The binder covered a surface made mostly of loops on a protein tyrosine phosphatase from Cyanophyceae. A glycine- and tyrosine-containing loop near the start of the chain lay under its tail, while a polar loop, the edge of a helix and a stretch rich in aspartate and proline met its two helices. The binder was a 64-residue minibinder.

Target sequence: MQKILFLCTGNYYRSRFSEYLFNDLASKKGIKWQADSRGLNVDPKSGNVGAISSEVLKTLASLGLQIDSVSLREPMQVKQTDLENATEIIAVDEVAHRPLMQSKFPEWVDKVEYWGVKDLDEHPDQPPLLQLQNNIHLLLEKLD

Starting binder sequence: QRNLSREERIRLYNRRILQLYEQYFGNQNLSIEEYQRRYQQYRREQRRYRRELGLEGIKGLLQI

Predicted complex (target, then binder):
């Protein structure tokens, strides 16, 4: 079982969606990879409602995913050991995440694959979760 | 006089943007054209919240 680690800033929205969608699709396709996710700058005082964005849960449900609410964990800050244990590491927004990787984990900055999926206040072209859905399908084709 | 710290204002901005995004785009079945049409109003409201919270010109506001 190979491990992939998805990173975003808060581990509340983009990387959580990526983790759950990847695991569902990989399982259905018999692909021997499992995803986890972390945040590069998790704020314990965020005040965000719930452990995960309600939009993420609704979008996953609309895609037919069954999410076990008993296992919903809070956002988690990435640690060195998470990076060491991953076979592949994907940070969803290079512009935001490369500087954070350089600051916190400089030896890892060039060992991460970077995407271009912006947070909610920046890019008008497509919703971020739609971009992630497309990227994850392409990733799974690459991984077999 | 109620004075929020910069960090508290950024947190409030993040929560308001989450709510605003759901208000405008909570229907996952929007066509790209509908998404783009609603985005203009959403962007105007974003700018209003930034102004009201004194966060204009500050980068890296969203941490979601």
């Amino acid at each position: 079982m190979q491990k992939i680690l998805f990173l975003c800033t808060g581990n509340y929205y983009r990387s959580r969606f990526s983790e759950y969608l990847f695991n569902d699709l990989a399982s259905k396709k018999g692909i021997k990879w499992q995803a986890d996710s972390r945040g590069l700058n998790v704020d314990p005082k965020s005040g965000n409602v719930g452990a995960i964005s309600s939009e993420v849960l609704k979008t996953l449900a609309s895609l037919g995913l069954q999410i076990d609410s008993v296992s919903l964990r809070e956002p988690m800050q990435v640690k060195q050991t998470d990076l060491e244990n991953a076979t592949e590491i994907i940070a969803v927004d290079e512009v935001a995440h490369r500087p954070l990787m350089q600051s916190k984990f400089p030896e890892w900055v060039d060992k991460v694959e970077y995407w271009g999926v912006k947070d909610l206040d920046e890019h008008p072209d497509q919703p971020p979760l739609l971009q992630l859905q497309n990227n994850i399908h392409l990733l799974l084709e690459k991984l077999d | 006089q109620r004075n929020l710290s910069r960090e508290e204002r950024i947190r409030l901005y993040n929560r308001r943007i989450l709510q605003l995004y759901e208000q405008y785009f909570g229907n996952q079945n929007l066509s790209i054209e509908e998404y783009q049409r609603r985005y203009q109003q959403y962007r105007r409201e974003q700018r209003r919240y930034r102004r009201e919270l004194g966060l204009e010109g500050i980068k890296g506001l969203l941490q979601i």

Every structure and binding outcome described here came from a predictive model, and none was measured. Each trial mutated the best design so far, called the template, and was compared with it.

Trial 1 combined R15I and Y21F, and the calculation strongly disfavored the pair. Binder Arg15 had hydrogen-bonded to the backbone of target Ser46, while binder Tyr21 had rested against target Glu55, Leu120 and Pro128. Both mutations removed polar groups from a largely polar interface, but with no reliable pose for the variant, neither could be singled out.

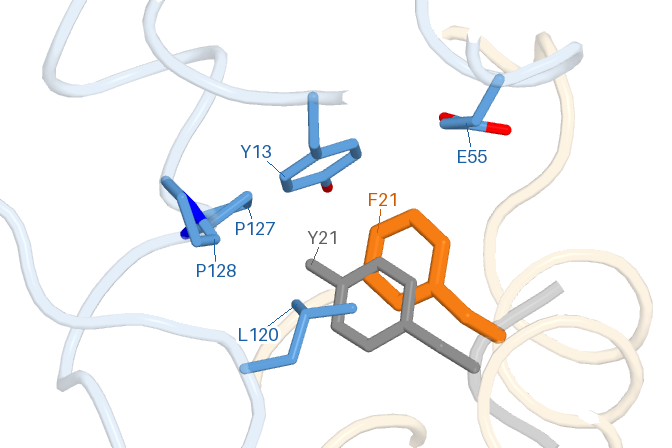
Y21F with target Tyr13, Glu55, Leu120, Pro127 and Pro128, showing the old side chain in gray, the new one in orange and target residues in blue. Here and below, any dashes link polar atoms that lie close in one sampled model; the text counts only contacts that most of the models share.

Trial 2, I32P with L62Y, left the binder less likely to bind, by the model. Binder Ile32 had grazed the target around Gln126, and proline kept no stable contact. At position 62, tyrosine reached target Ala96 and kept Asp119 but gave up Leu120 and Asp121. New backbone hydrogen bonds to target His123 and Pro124 apparently did not compensate, and binder Leu18 also left target Tyr12.

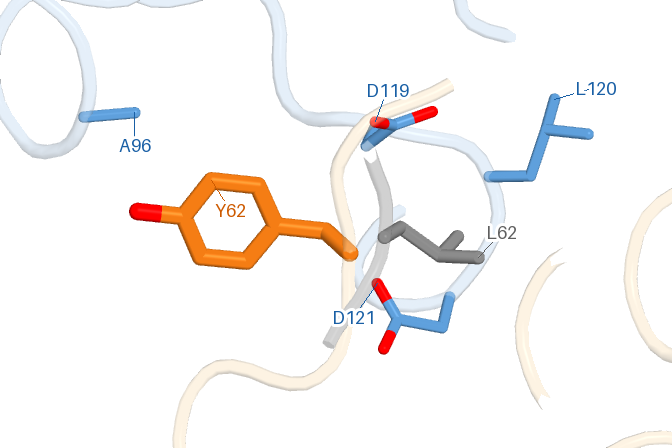
L62Y with target Ala96, Asp119, Leu120 and Asp121.

In trial 3, R11I and Y35F were disfavored by the calculation. Binder Arg11 had formed a salt bridge with target Asp43 and a hydrogen bond to the Lys45 backbone, neither possible for an isoleucine side chain. Binder Tyr35 had lain along target Pro124, Gln126 and Pro127. The variant could not be placed with confidence, so the cost of each mutation remained unknown.

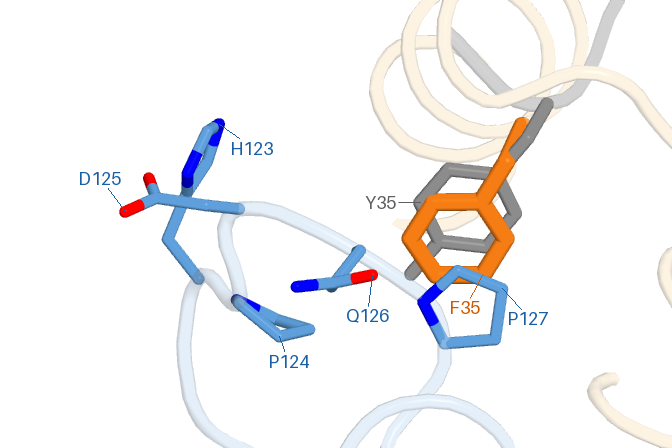
Y35F with target His123, Pro124, Asp125, Gln126 and Pro127.

Trial 4 made the single mutation I64R, and by the model binding became far less likely. Ile64, the binder's last residue, had nestled against target Tyr12 and Tyr13, with its backbone hydrogen-bonded to Gly10, Tyr12 and Asp119. No dependable pose emerged with arginine. A long, positively charged side chain probably suited this aromatic site poorly.

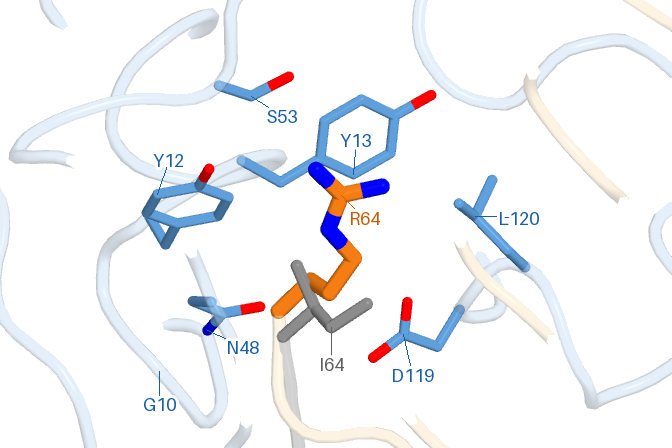
I64R with target Gly10, Tyr12, Tyr13, Asn48, Ser53, Asp119 and Leu120.

R11Y and Y13N came together in trial 5 and were disfavored by the calculation. Binder Tyr11 touched only target Gly47, giving up the arginine's links to Asp43, Lys45 and Ser46. Binder Tyr13 had brushed target Asp121, whereas asparagine made no lasting contact. The tail also shifted, trading its backbone bond to target Gly10 for one to target Tyr13. The starting design remained the template.

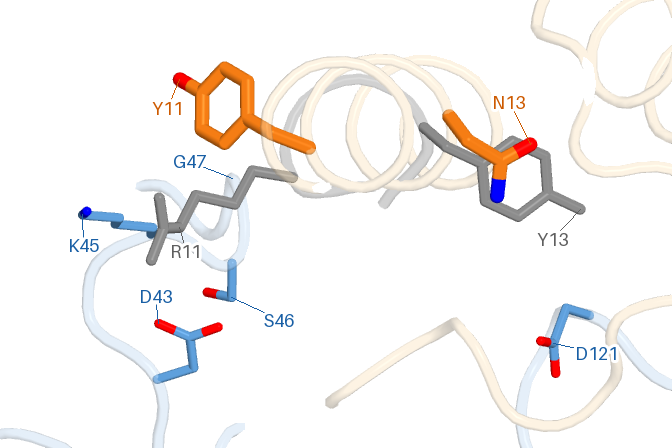
R11Y and Y13N with target Asp43, Lys45, Ser46, Gly47 and Asp121.

Trial 6 tested Y21R, which the calculation favored. Where tyrosine had simply leaned on target Glu55, Leu120 and Pro128, arginine formed salt bridges with Asp119 and Asp121 while still lying against Leu120. Pairing a positive charge with these acids plausibly outweighed the loss of other salt bridges, from binder Arg11 to target Asp43 and from binder Glu22 to target Lys58. This variant became the template.

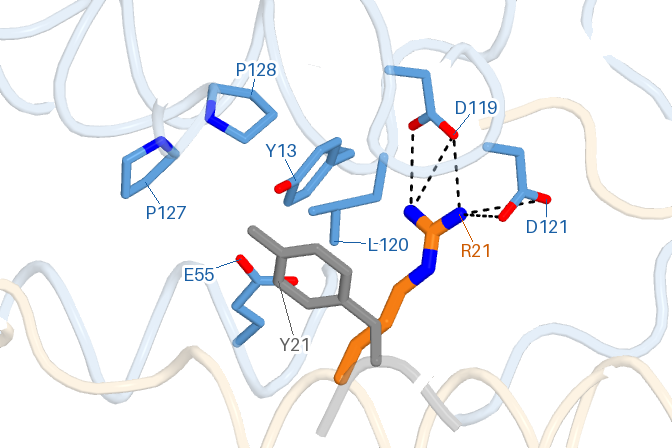
Y21R with target Tyr13, Glu55, Asp119, Leu120, Asp121, Pro127 and Pro128.

With N14A, G26A and I32L, trial 7 produced a design more likely to bind, by the model. Binder Ala14 settled against target Gly47, which asparagine had only skimmed, and binder Ala26 firmed up a faint contact with target Glu55 and Lys58. Binder Leu32 lost the isoleucine's contact with target Gln126 and only grazed Asp125. Small methyl groups may have fitted these close approaches well, although no mutation was tested alone. All three were carried forward.

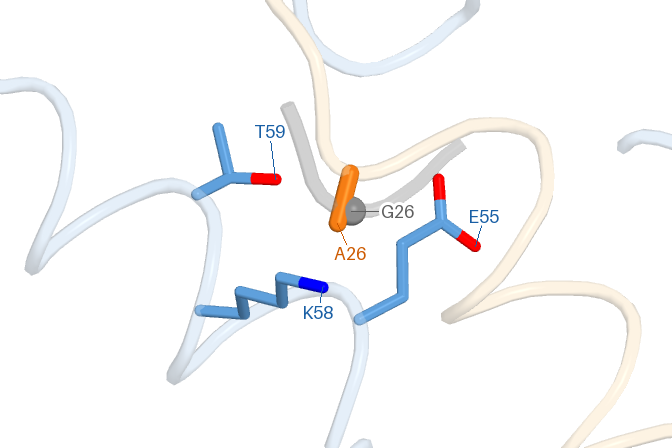
G26A with target Glu55, Lys58 and Thr59.

Trial 8 introduced I64Y, and the calculation was essentially indifferent. Tyrosine added target Tyr12 and Asp119 to the existing contact with Tyr13, but the backbone bonds to Gly10 and Tyr12 were lost. The site evidently had room for an aromatic ring, with gains and losses perhaps cancelling. The template kept Ile64.

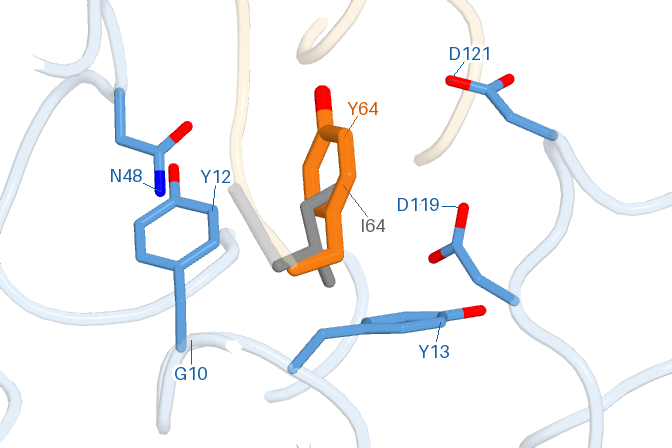
I64Y with target Gly10, Tyr12, Tyr13, Asn48, Asp119 and Asp121.

The calculation strongly disfavored trial 9, which brought together A26K, Q28W and I64N. Binder Lys26 lost the alanine's contacts, possibly repelled by target Lys58. Binder Trp28 spread over target Thr59, Pro127, Leu129 and Leu130 but lacked the glutamine's hydrogen bond to Gln133. Binder Asn64 bonded through its backbone to target Asp119 in place of Gly10 and Tyr12, and binder Arg21 lost its salt bridge to Asp119. A wider footprint at one position did not rescue the set.

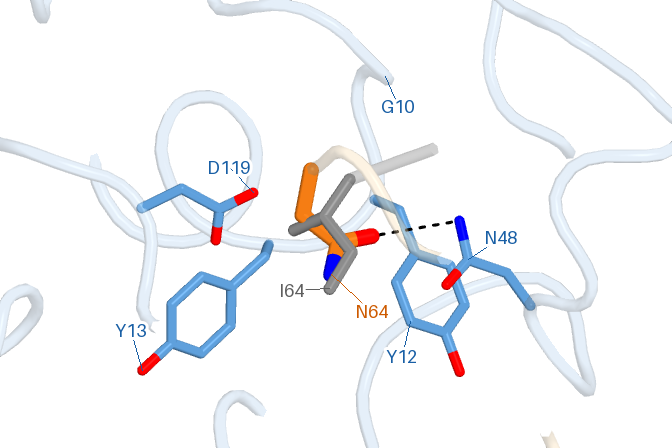
I64N with target Gly10, Tyr12, Tyr13, Asn48 and Asp119.

Trial 10 carried L32E, Y42F and Q63R, and was much less likely to bind, by the model. Binder Tyr42 had hydrogen-bonded to target Asp121, which phenylalanine's ring cannot do. Glutamate at 32 put a negative charge where leucine had been near target Asp125, and arginine at 63 added bulk where glutamine had met target Asp43 and Ser46. Any of these could have mattered, but the predicted pose was too uncertain to tell.

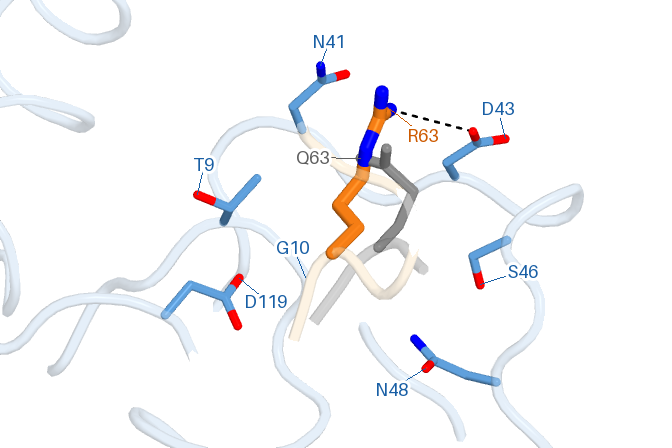
Q63R with target Thr9, Gly10, Asn41, Asp43, Ser46, Asn48 and Asp119.

In trial 11, Q28P, L62Q and I64Y were heavily disfavored by the calculation, and no trustworthy pose was found. Proline removed the side chain that had hydrogen-bonded to target Gln133 and would have constrained the binder's loop. Binder Leu62 had only glanced off target Asn48. Since I64Y alone had been neutral, the other mutations, or the combination, were the likelier cause.

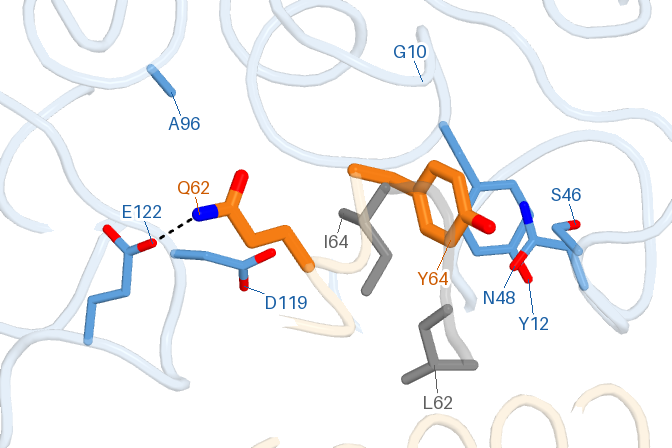
I64Y and L62Q with target Gly10, Tyr12, Ser46, Asn48, Ala96, Asp119 and Glu122.

Trial 12 applied F25H, Q28M and R43M, making binding far less likely, by the model. Binder Phe25 had offered a nonpolar ring to target Leu120, and histidine is more polar. Methionines could not reproduce the hydrogen bond from binder Gln28 to target Gln133 or the salt bridge from binder Arg43 to target Asp121. Without a credible pose, these losses could not be weighed separately.

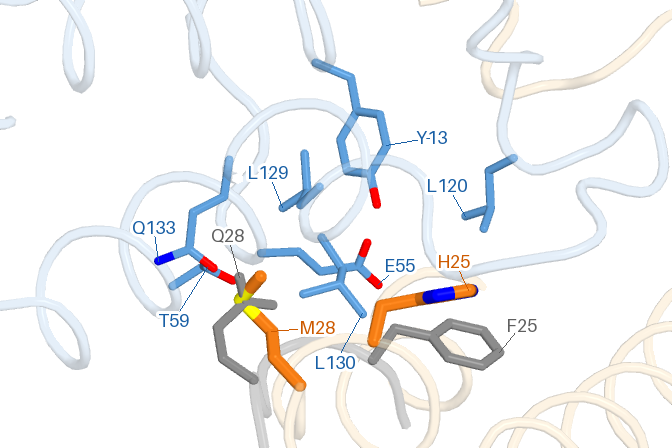
Q28M and F25H with target Tyr13, Glu55, Thr59, Leu120, Leu129, Leu130 and Gln133.

Q28L and Q63N, in trial 13, were favored by the calculation. Binder Leu28 gave up the hydrogen bond to target Gln133 but kept Thr59 and joined a hydrophobic cluster of Leu63, Leu129 and Leu130. Binder Asn63, a carbon shorter than glutamine, gained hydrogen bonds to the backbones of target Asn41 and Asp43 and retained its backbone bond to Asn48. Either improved fit could have contributed, and both mutations entered the template.

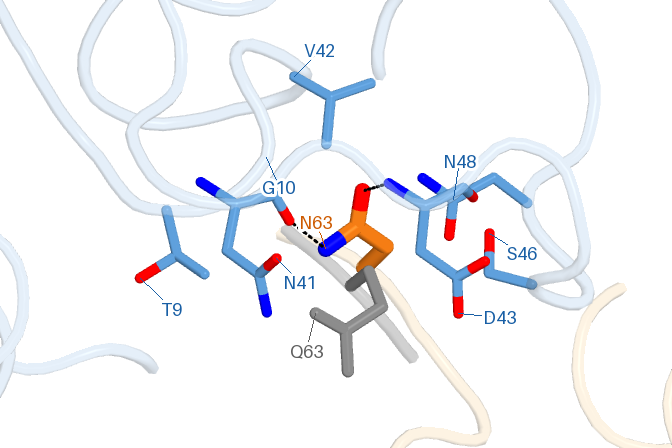
Q63N with target Thr9, Gly10, Asn41, Val42, Asp43, Ser46 and Asn48.

Trial 14, R43H, left the design about as likely to bind as before, by the model. In this template binder Arg43 hydrogen-bonded to target His123, which the shorter histidine scarcely reached. Binder Tyr39 also lost its bond to the His123 backbone and its contact with Pro124. The contacts did not explain why this cost so little, and Arg43 was retained.

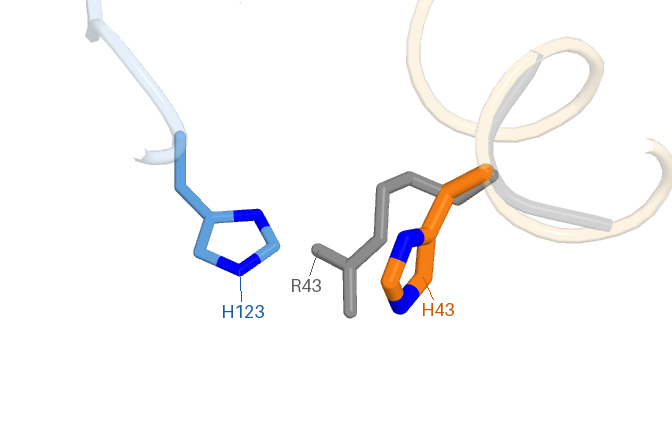
R43H with target His123.

For trial 15, the mutations were R21I, L28M and L61Q, a set strongly disfavored by the calculation. Isoleucine could not keep the salt bridges from binder Arg21 to target Asp119 and Asp121, a likely cost given trial 6. Methionine replaced the leucine in the hydrophobic cluster, while binder Leu61 had bonded to target Gly47 only through its backbone. The variant had no well-defined pose to separate these effects.

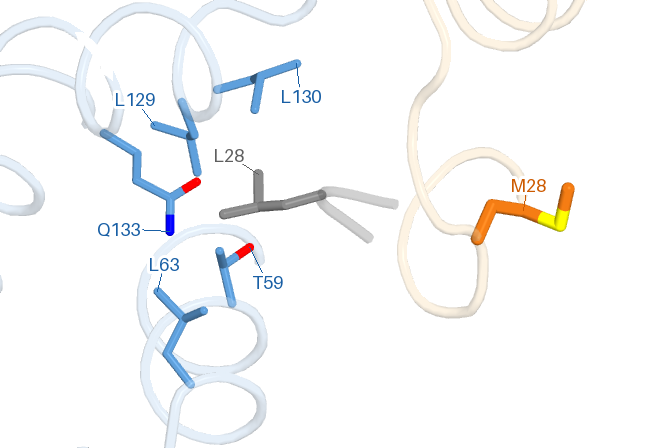
L28M, with the variant laid onto the template's pose, beside target Thr59, Leu63, Leu129, Leu130 and Gln133.

Trial 16 joined L18D, E22A and I64Y, and the calculation favored the result. Binder Leu18 had touched target Tyr12, Asn48 and Val49, whereas aspartate hydrogen-bonded to the side chain and backbone of Ser54. Binder Ala22 stayed against Ser54 but lost the glutamate's hydrogen bond to it and its contacts with Glu55 and Lys58, so position 18 seemed to take over the polar role. Binder Tyr64 lay against target Tyr12 and Tyr13, left Asp119 and kept the backbone bond to Gly10. Its earlier neutrality pointed toward the helix mutations or the combination. All three were kept.

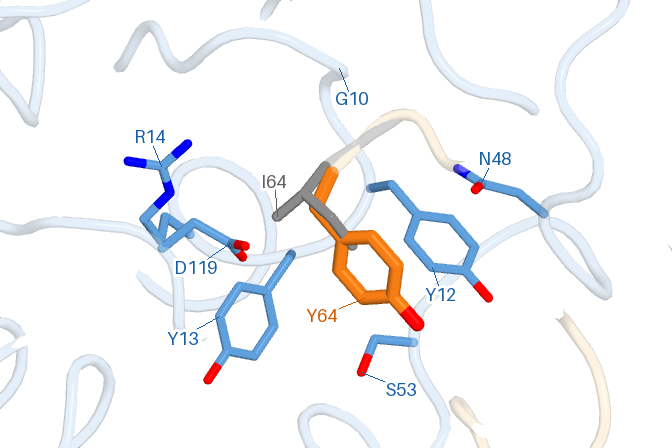
I64Y with target Gly10, Tyr12, Tyr13, Arg14, Asn48, Ser53 and Asp119.

That design was the best overall, carrying N14A, L18D, Y21R, E22A, G26A, Q28L, I32L, Q63N and I64Y. By the model, it was far more likely to bind than the starting design, and its interface was predicted with confidence.

Final binder sequence: QRNLSREERIRLYARRIDQLRAQYFANLNLSLEEYQRRYQQYRREQRRYRRELGLEGIKGLLNY

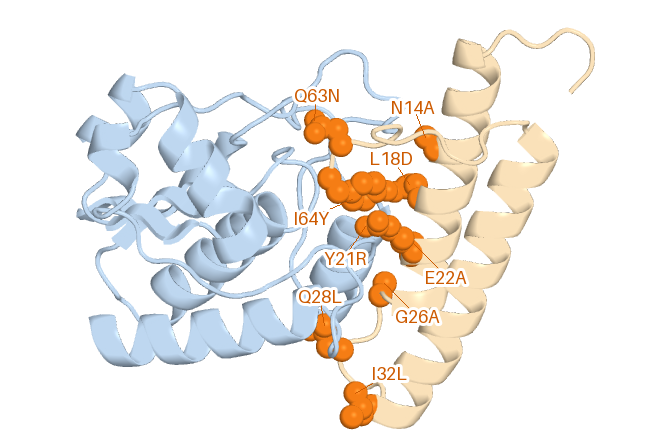
The final complex, with the target pale blue, the binder pale orange and side chains that differ from the start as orange spheres.

The predictions favored a binder that answered target Asp119 and Asp121 with positive charge and hydrogen-bond donors. Arginine at binder position 21 had the clearest support, accompanied by Tyr42, Arg43 and Gln46, although histidine was tolerated at 43. Binder Phe25 and Tyr39 covered target Leu120, and Tyr35 lay along the stretch from Pro124 to Pro127. Favored combinations placed leucine at 28 against the target's leucine cluster, alanines at 14, 22 and 26 where the chains came close, aspartate at 18 beside target Ser54, and asparagine at 63 against the backbone of target Asn41 and Asp43. The tail did best with isoleucine or tyrosine at 64, next to target Tyr12 and Tyr13, and a backbone bond to Gly10. Arginine at 64 was the clearest choice to avoid. Nonpolar residues at 21, lysine at 26, and tryptophan, proline or methionine at 28 also appeared only in disfavored designs, though always alongside other mutations.